Client: My target is the RNA polymerase sigma factor sigM from Roseburia, or possibly one domain of it: MNKQLLEHYIEAYGTDIYSFCIRLTQNRELAEELYQDTFLAMCEKEDWKEEENVKSYLLGITIKLWQNRKRKFAWRKRIAAEIPLSKEQGLEAFSADENLEQHMVSKEEQEAVWKAVYKLPEQLRIVILLYYMEDFKVAEIAEKLSLSISNVKSKLMRARRYLKQELEDFII

The starting binder is this nanobody: QLQLVESGGGLVQAGGSMRLSCAASRNILLYYMSWHRQAPGKQRELVAKIKFSSTTYADSVKGRFTISRDNTKNTVYLQMNSLKVEDTAVYYCAAYDILNGQTYWGQGTQVTVSS

Structure prediction before any mutation:
């Protein structure tokens, strides 16, 4: 890939890709690594051709890298279960206060929505982000995640149910 | 992208009632839905907004207009009662995407209140 073209894509889409990474991982270090790896993977394709929907293509790379990282994490967790870890970085790396820059600081309800989204299990959170944040159709989500359309619909339904319950408590 | 289609507008006599509908092309759970209006020669103004369970109304319509939502149909309604000539305007449905901050607008529906 031409370096000038890569710089153009980072300038055009970098903020959007990074925002997705931070919302998905809830960890600045992991998000920065995922973001950098996304653009590096795009750069390393020598036969790459300009895609009509570049953002969707970049998010596809991001999702594959995230899924591969999850497999490595599950594998590392199995190994780590033989050697106990003293702390969990993922749970403590993200709090509502630390992510106020990503929320509208002046709007308490919007902050509560993001807090509820962050409490979702990862498999539900990614579907919510792709559907509502990135405006993907259910079929596109199914393709990107290698899931059936029925499975994506089920995950959306479960996630929406959880979000309704969490947000009712906030509104009262 | 979220698409919004308004319907239910038309001509009505002062003192009458009318119900506007806004059909959304996607599930609206994580959107703040609202109605706005623009009278000839005036700026567009908020009429009513509905969040999860809370509603907000412009002072000029309080007690006369009611916004509601049917999440199973992805539809938002504006029930307009005791209509006045000054309610004559093009009414627009809007959706604010809580997660990406974008606002989506419908094409609008004309409401004309005759004396």
């Amino acid at each position: 890939m031409n370096k000038q073209l890569l710089e153009h894509y980072i300038e055009a889409y970098g903020t959007d890709i990074y925002s997705f990474c931070i919302r998905l991982t809830q960890n600045r270090e992991l998000a920065e690594e995922l973001y950098q790896d996304t653009f590096l993977a795009m750069c390393e394709k020598e036969d790459w051709k300009e895609e009509e929907n570049v953002k969707s293509y970049l998010l596809g790379i991001t999702i594959k890298l995230w899924q591969n990282r999850k497999r490595k994490f599950a594998w590392r967790k199995r190994i780590a279960a033989e050697i106990p870890l003293s702390k969990e970085q993922g749970l403590e790396a993200f709090s509502a206060d630390e992510n106020l820059e990503q929320h509208m600081v002046s709007k308490e309800e919007q902050e509560a929505v993001w807090k509820a989204v962050y409490k979702l299990p990862e498999q539900l959170r990614i579907v919510i982000l792709l559907y509502y944040m990135e405006d993907f159709k259910v079929a596109e989500i199914a393709e990107k995640l290698s899931l059936s359309i029925s499975n994506v619909k089920s995950k959306l339904m479960r996630a929406r149910r959880y979000l309704k319950q969490e947000l009712e408590d906030f509104i009262i | 992208q979220l698409q919004l289609v308004e319907s239910g507008g038309g001509l009505v006599q002062a003192g009458g009632s009318m119900r506007l509908s806004c059909a959304a092309s996607r599930n609206i759970l994580l959107y703040y839905m609202s109605w706005h209006r623009q009278a000839p020669g005036k700026q567009r103004e908020l009429v009513a907004k509905i969040k999860f369970s809370s509603t907000t109304y412009a002072d000029s319509v309080k007690g006369r207009f009611t916004i509601s939502r049917d999440n199973t149909k992805n539809t938002v309604y504006l029930q307009m009662n005791s209509l006045k000539v000054e309610d004559t305007a093009v009414y627009y449905c809007a959706a604010y995407d809580i997660l990406n901050g974008q606002t989506y607008w419908g094409q609008g529906t004309q409401v004309t209140v005759s004396s």

What does the site look like?

Consultant: It is mostly helical, with a few loop residues. Every structure and binding outcome here is a computer prediction, with nothing measured. Numbering is sequential along each chain, without an antibody scheme.

In the binder's CDR1, Arg26 and Asn27 hydrogen-bond around target Tyr131, while Leu30 and Tyr31 lie against target Tyr132. In CDR2, Lys51 forms a salt bridge with target Glu109, and Phe52 covers target Val113, Leu167 and Ile171. In CDR3, Ile98, Leu99 and Asn100 span target Val113, Trp114, Tyr132 and Met133. The best design so far serves as the reference for each variant.

Client: Is K51L/Y96K/N100S harmful or helpful?

Consultant: Harmful, by prediction. Binder Leu51 trades the salt bridge for contact with target Ile171, and binder Lys96 meets target Val105. Binder Ser100 still touches target Met133 but lacks asparagine's hydrogen bond to its backbone. No single swap can be blamed.

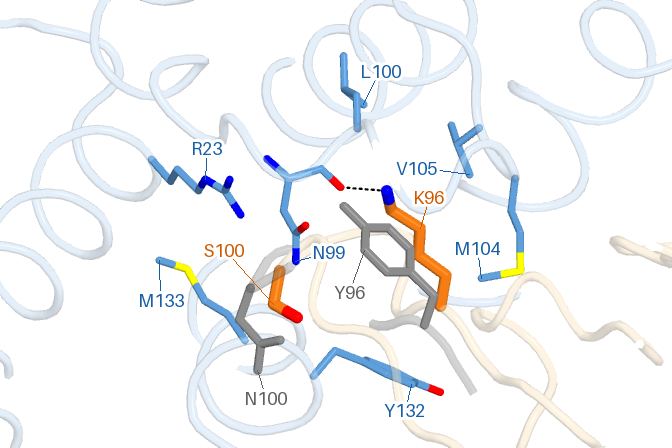
Y96K/N100S near target Val105 and Met133, with old side chains gray, new ones orange and target residues blue. These views use one predicted model apiece and draw its polar contacts as dashes; only those that persist from model to model count as bonds in the text.

Client: Does L29I strengthen or weaken the complex?

Consultant: It strengthens the modelled complex and becomes the reference. The side chain moves from target Arg160 to Lys164, and binder Leu30 gains target Ile128 and Arg160, although binder Arg26 loses its hydrogen bonds to the target backbone. Isoleucine's branching may seat the loop differently.

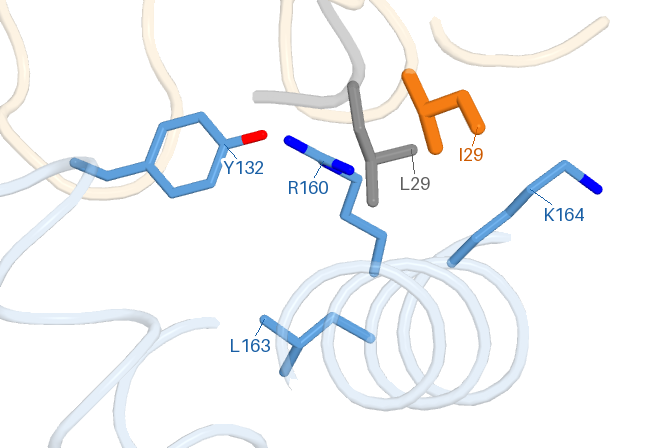
L29I beside target Arg160 and Lys164.

Client: Does L30I/I98N retain, exceed or fall short of the reference's binding?

Consultant: It is predicted to fall far short. Binder Ile30 keeps target Tyr132 and reaches Val113, but loses Ile128, Arg160 and Leu163 as the nanobody shifts. Binder Asn98 gains a backbone hydrogen bond to target Trp114, yet puts a polar side chain against target Val113. Both swaps plausibly suit this hydrophobic surface poorly.

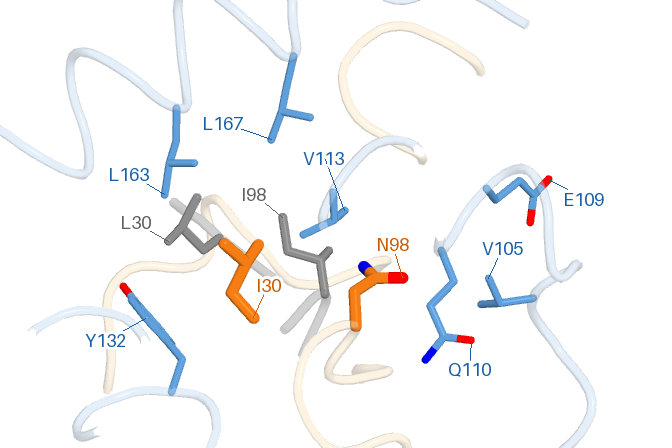
L30I/I98N among target Val113, Tyr132 and Leu163.

Client: Is the binder improved by S34G/K51L/Y96G?

Consultant: It appears not; predicted binding worsens. Binder Leu51 keeps target Ile171 but gives up polar bonds to Glu109 and the Met104 backbone. Binder Gly96 only grazes target Met104 and Val105, where the tyrosine rested, and binder position 34 stays marginal. Either loss could contribute.

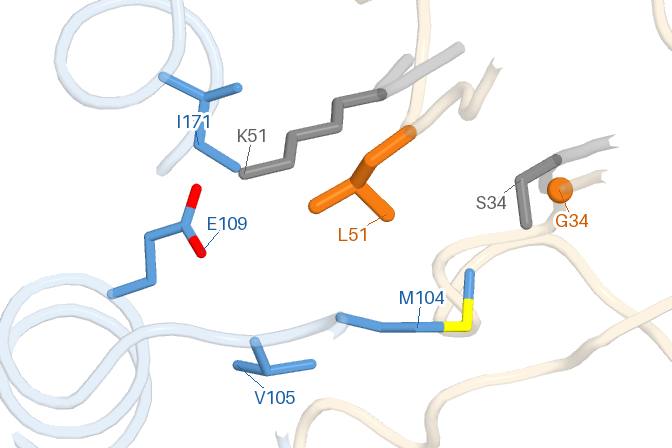
S34G/K51L near target Met104, Glu109 and Ile171.

Client: Does binding rise after K49Y/T56N?

Consultant: Yes, computed binding rises, and both swaps join the reference. Binder Tyr49 lies against target Met104 as lysine did, perhaps offering methionine a better, aromatic surface. Binder Leu46 also reaches that methionine, and binder Ser53 hydrogen-bonds to target Glu168. Binder position 56 has no lasting contact before or after, but its share cannot be separated.

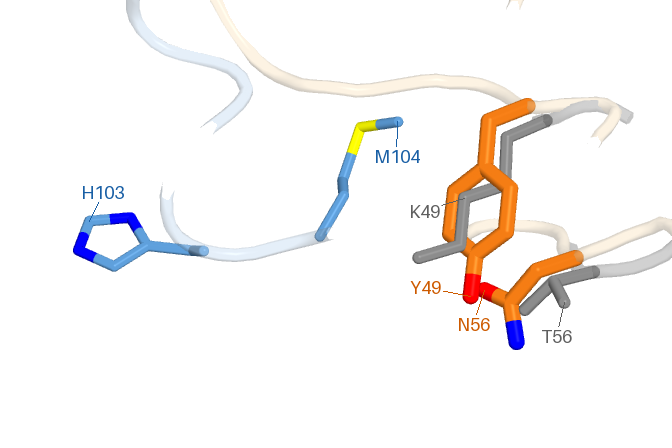
K49Y/T56N with target His103 and Met104.

Client: Is the interaction likely to be reinforced by I29L/Y49K/I98L?

Consultant: No, it is expected to be badly undermined. In the reference, these positions touch target Lys164, Met104 and Val113, respectively. The variant cannot be placed reliably, so there are no new contacts to explain the drop.

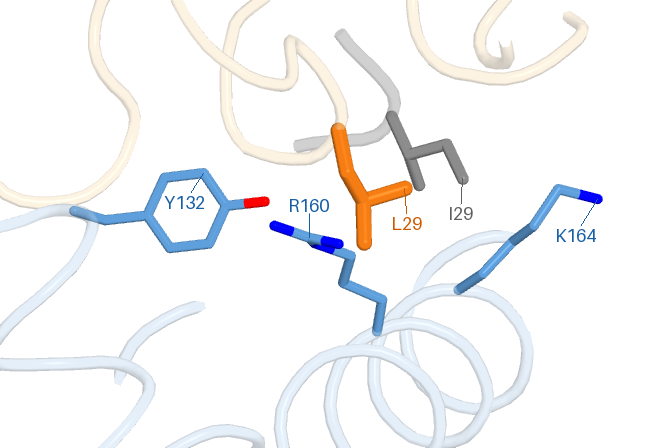
I29L near target Tyr132, Arg160 and Lys164.

Client: Is I98M harmful or helpful?

Consultant: Apparently harmful to predicted binding. Methionine touches target Val113 just as isoleucine does. Elsewhere, despite some gains, binder Tyr32 loses its hydrogen bond to target Glu109 and binder Leu46 leaves target Met104. A longer, more flexible chain may fit less well here.

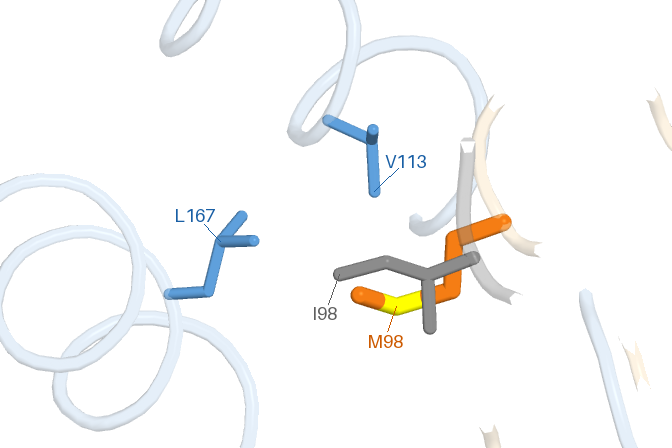
I98M beside target Val113 and Leu167.

Client: Does I29L/K51L/I98L strengthen or weaken the complex?

Consultant: It strengthens it in the prediction, and this variant becomes the reference. Binder Leu98 keeps target Val113 while adding Val105 and a backbone hydrogen bond to Gln110. Binder Leu51 rests on target Glu109 and Ile171 without the salt bridge. Binder Leu29 returns to target Arg160, and binder Arg26 regains its bonds to the target backbone.

Each of these swaps also appears in a losing variant, so context matters. I29L/I98L fares badly with lysines at binder positions 49 and 51, and well with tyrosine and leucine there.

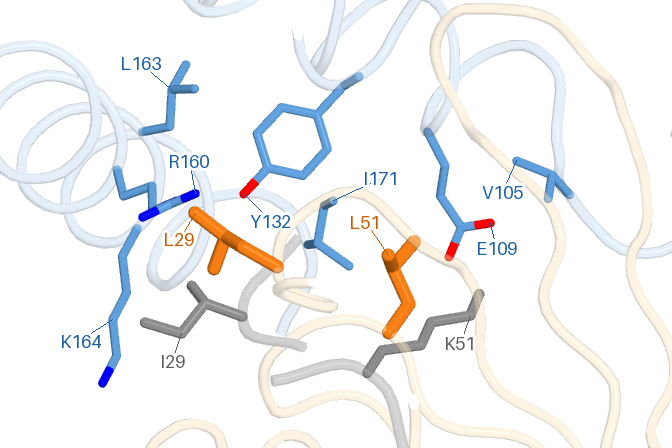
I29L/K51L with target Glu109, Arg160 and Ile171.

Client: Does L98H/N100A retain, exceed or fall short of that reference's binding?

Consultant: It falls far short, by computation. No dependable bound arrangement emerges. The swaps remove the leucine against target Val105 and Val113 and the amide bonded to the target Met133 backbone, and either could matter.

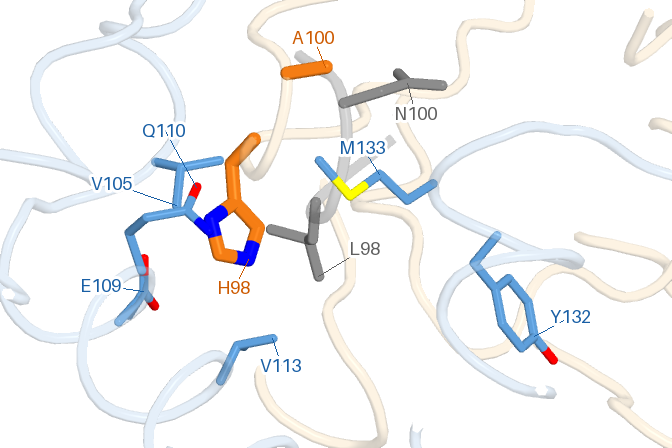
L98H/N100A laid onto the reference's pose, near target Val105, Val113 and Met133.

Client: Is the binder improved by L29V/Y96N/N100D?

Consultant: It appears not; modelled binding worsens greatly. The original side chains meet target Arg160, Val105 and Met133, respectively. Smaller side chains and a new charge might disturb these contacts, but the variant's placement is too uncertain to tell.

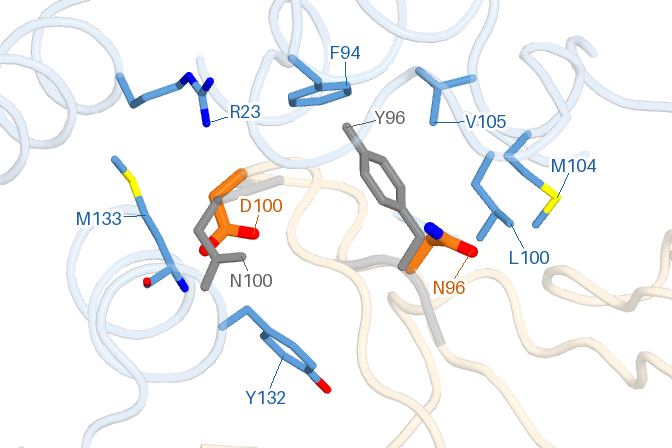
Y96N/N100D near target Met104, Val105 and Met133.

Client: Does binding rise after L30F/T55A/Y96L?

Consultant: No, predicted binding falls steeply, leaving no trustworthy structure. Phenylalanine may crowd the space binder Leu30 fills against target Tyr132 and Leu163, while Y96L removes the ring on target Val105. Binder Thr55 has no consistent contact to lose.

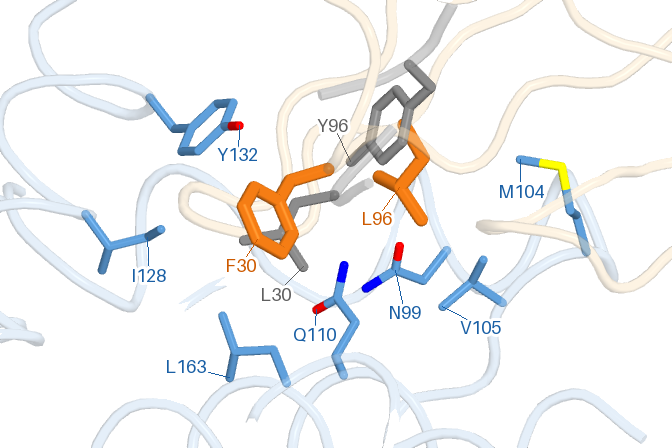
L30F/Y96L among target Val105, Tyr132 and Leu163.

Client: Is the interaction likely to be reinforced by L30V/F52L/Y104T?

Consultant: No, the prediction has it severely undermined. Binder Val30 keeps target Tyr132 but no longer reaches Leu163. Binder Leu52 preserves contact with target Leu167 and Ile171, and binder Thr104 loses only a glancing touch on target Asp135. Backbone hydrogen bonds from binder Asn27 to target Tyr131 and binder Leu98 to target Gln110 also disappear, suggesting a disturbance across loops.

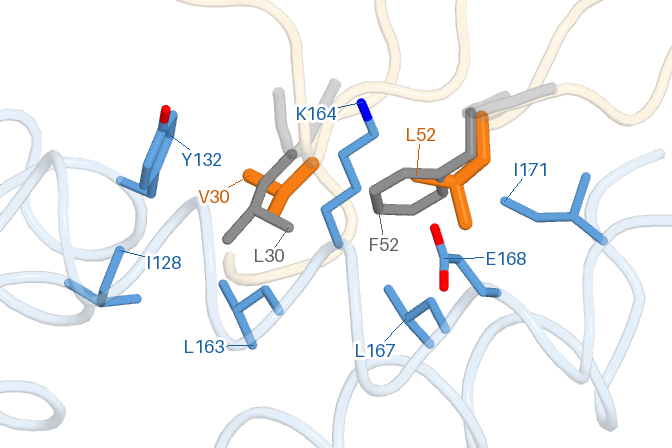
L30V/F52L with target Tyr132, Leu163, Leu167 and Ile171.

Client: Is L29G/Y96G harmful or helpful?

Consultant: Very harmful, as modelled. The glycines hardly reach target Arg160 and Val105, which the old side chains covered. The nanobody shifts, taking its Phe52 off target Ile171 and its Leu99 off target Met133. Lost packing and looser loops are both plausible causes.

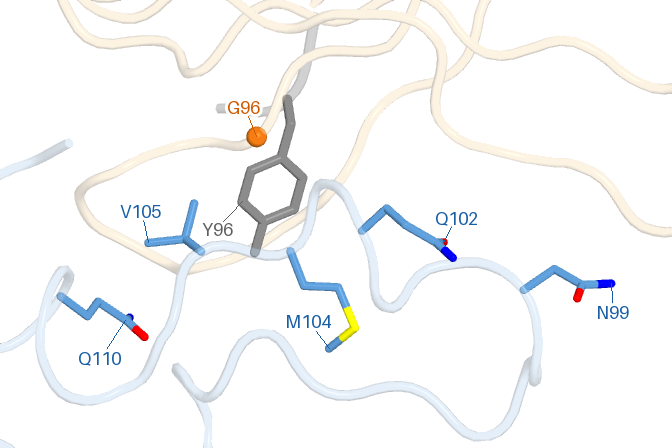
Y96G near target Met104, Val105 and Gln110.

Client: Does Y96T/L99Y strengthen or weaken the complex?

Consultant: It is predicted to weaken it sharply. Binder Leu99 nestles among target Trp114, Tyr132 and Met133, where tyrosine may be too bulky, and binder Thr96 may be too short for target Val105. Both ideas are tentative, since the variant has no reliable placement.

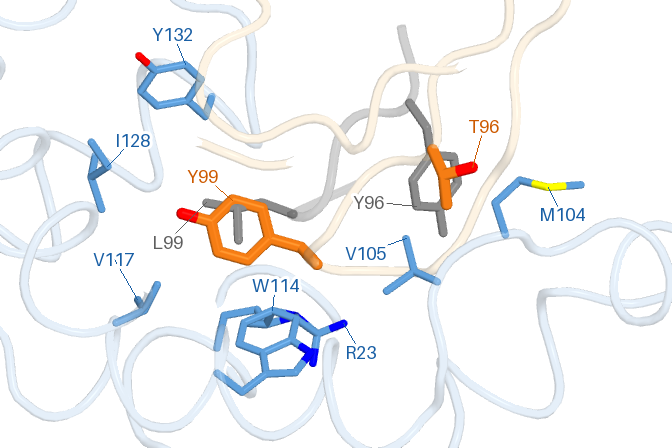
Y96T/L99Y among target Val105, Trp114 and Tyr132.

Client: Does N100D retain, exceed or fall short of the reference's binding?

Consultant: Its computed binding falls far short. Binder Asp100 still touches target Met133 but loses the hydrogen bond to its backbone. Asparagine can donate a hydrogen bond to a carbonyl, whereas the similarly sized aspartate cannot and adds a negative charge. That probably explains the drop.

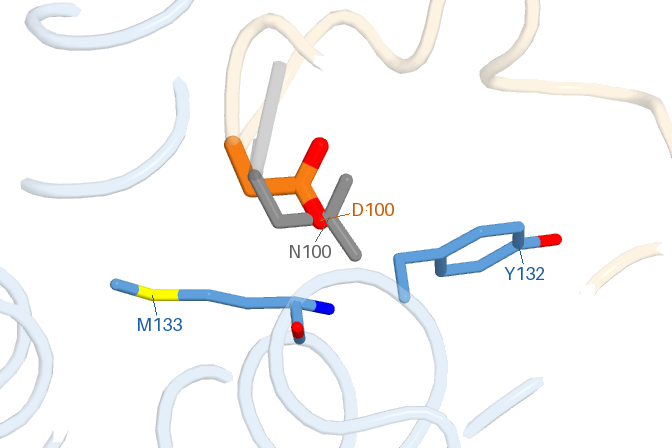
N100D beside target Tyr132 and Met133.

Client: Which design ranks best overall?

Consultant: The one carrying K49Y/K51L/T56N/I98L relative to the start, with binder position 29 back at leucine. It is predicted to bind far better than the start, with a confidently modelled interface.

Its sequence is: QLQLVESGGGLVQAGGSMRLSCAASRNILLYYMSWHRQAPGKQRELVAYILFSSTNYADSVKGRFTISRDNTKNTVYLQMNSLKVEDTAVYYCAAYDLLNGQTYWGQGTQVTVSS

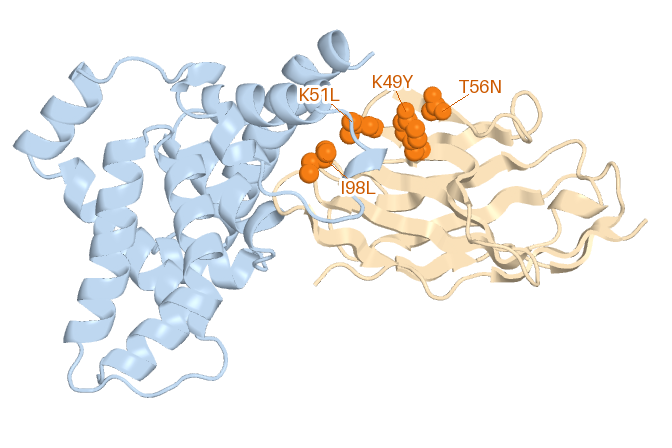
The whole final complex, with the target pale blue, the binder pale orange and side chains that differ from the start as orange spheres.

Client: So what does this target want from a binder?

Consultant: The predictions favor closely fitted hydrophobic side chains edged by hydrogen bonds. Binder Leu30 sits on target Tyr132 and Leu163, binder Leu98 on target Val105 and Val113, and binder Leu99 among target Trp114, Tyr132 and Met133. Binder Leu51 and Phe52 cover target Ile171, and tyrosines at binder positions 32, 49 and 96 appear to suit the region around target Met104 and Val105. The binder's Arg26, Asn27, Ser53 and Asn100 supply polar anchors.

The clearest things to avoid in the binder, each seen as a single swap, are aspartate at 100 and methionine at 98. The predictions also disfavor replacing its Leu30 or Tyr96, enlarging Leu99 or making position 98 polar, though that evidence comes only from combined swaps.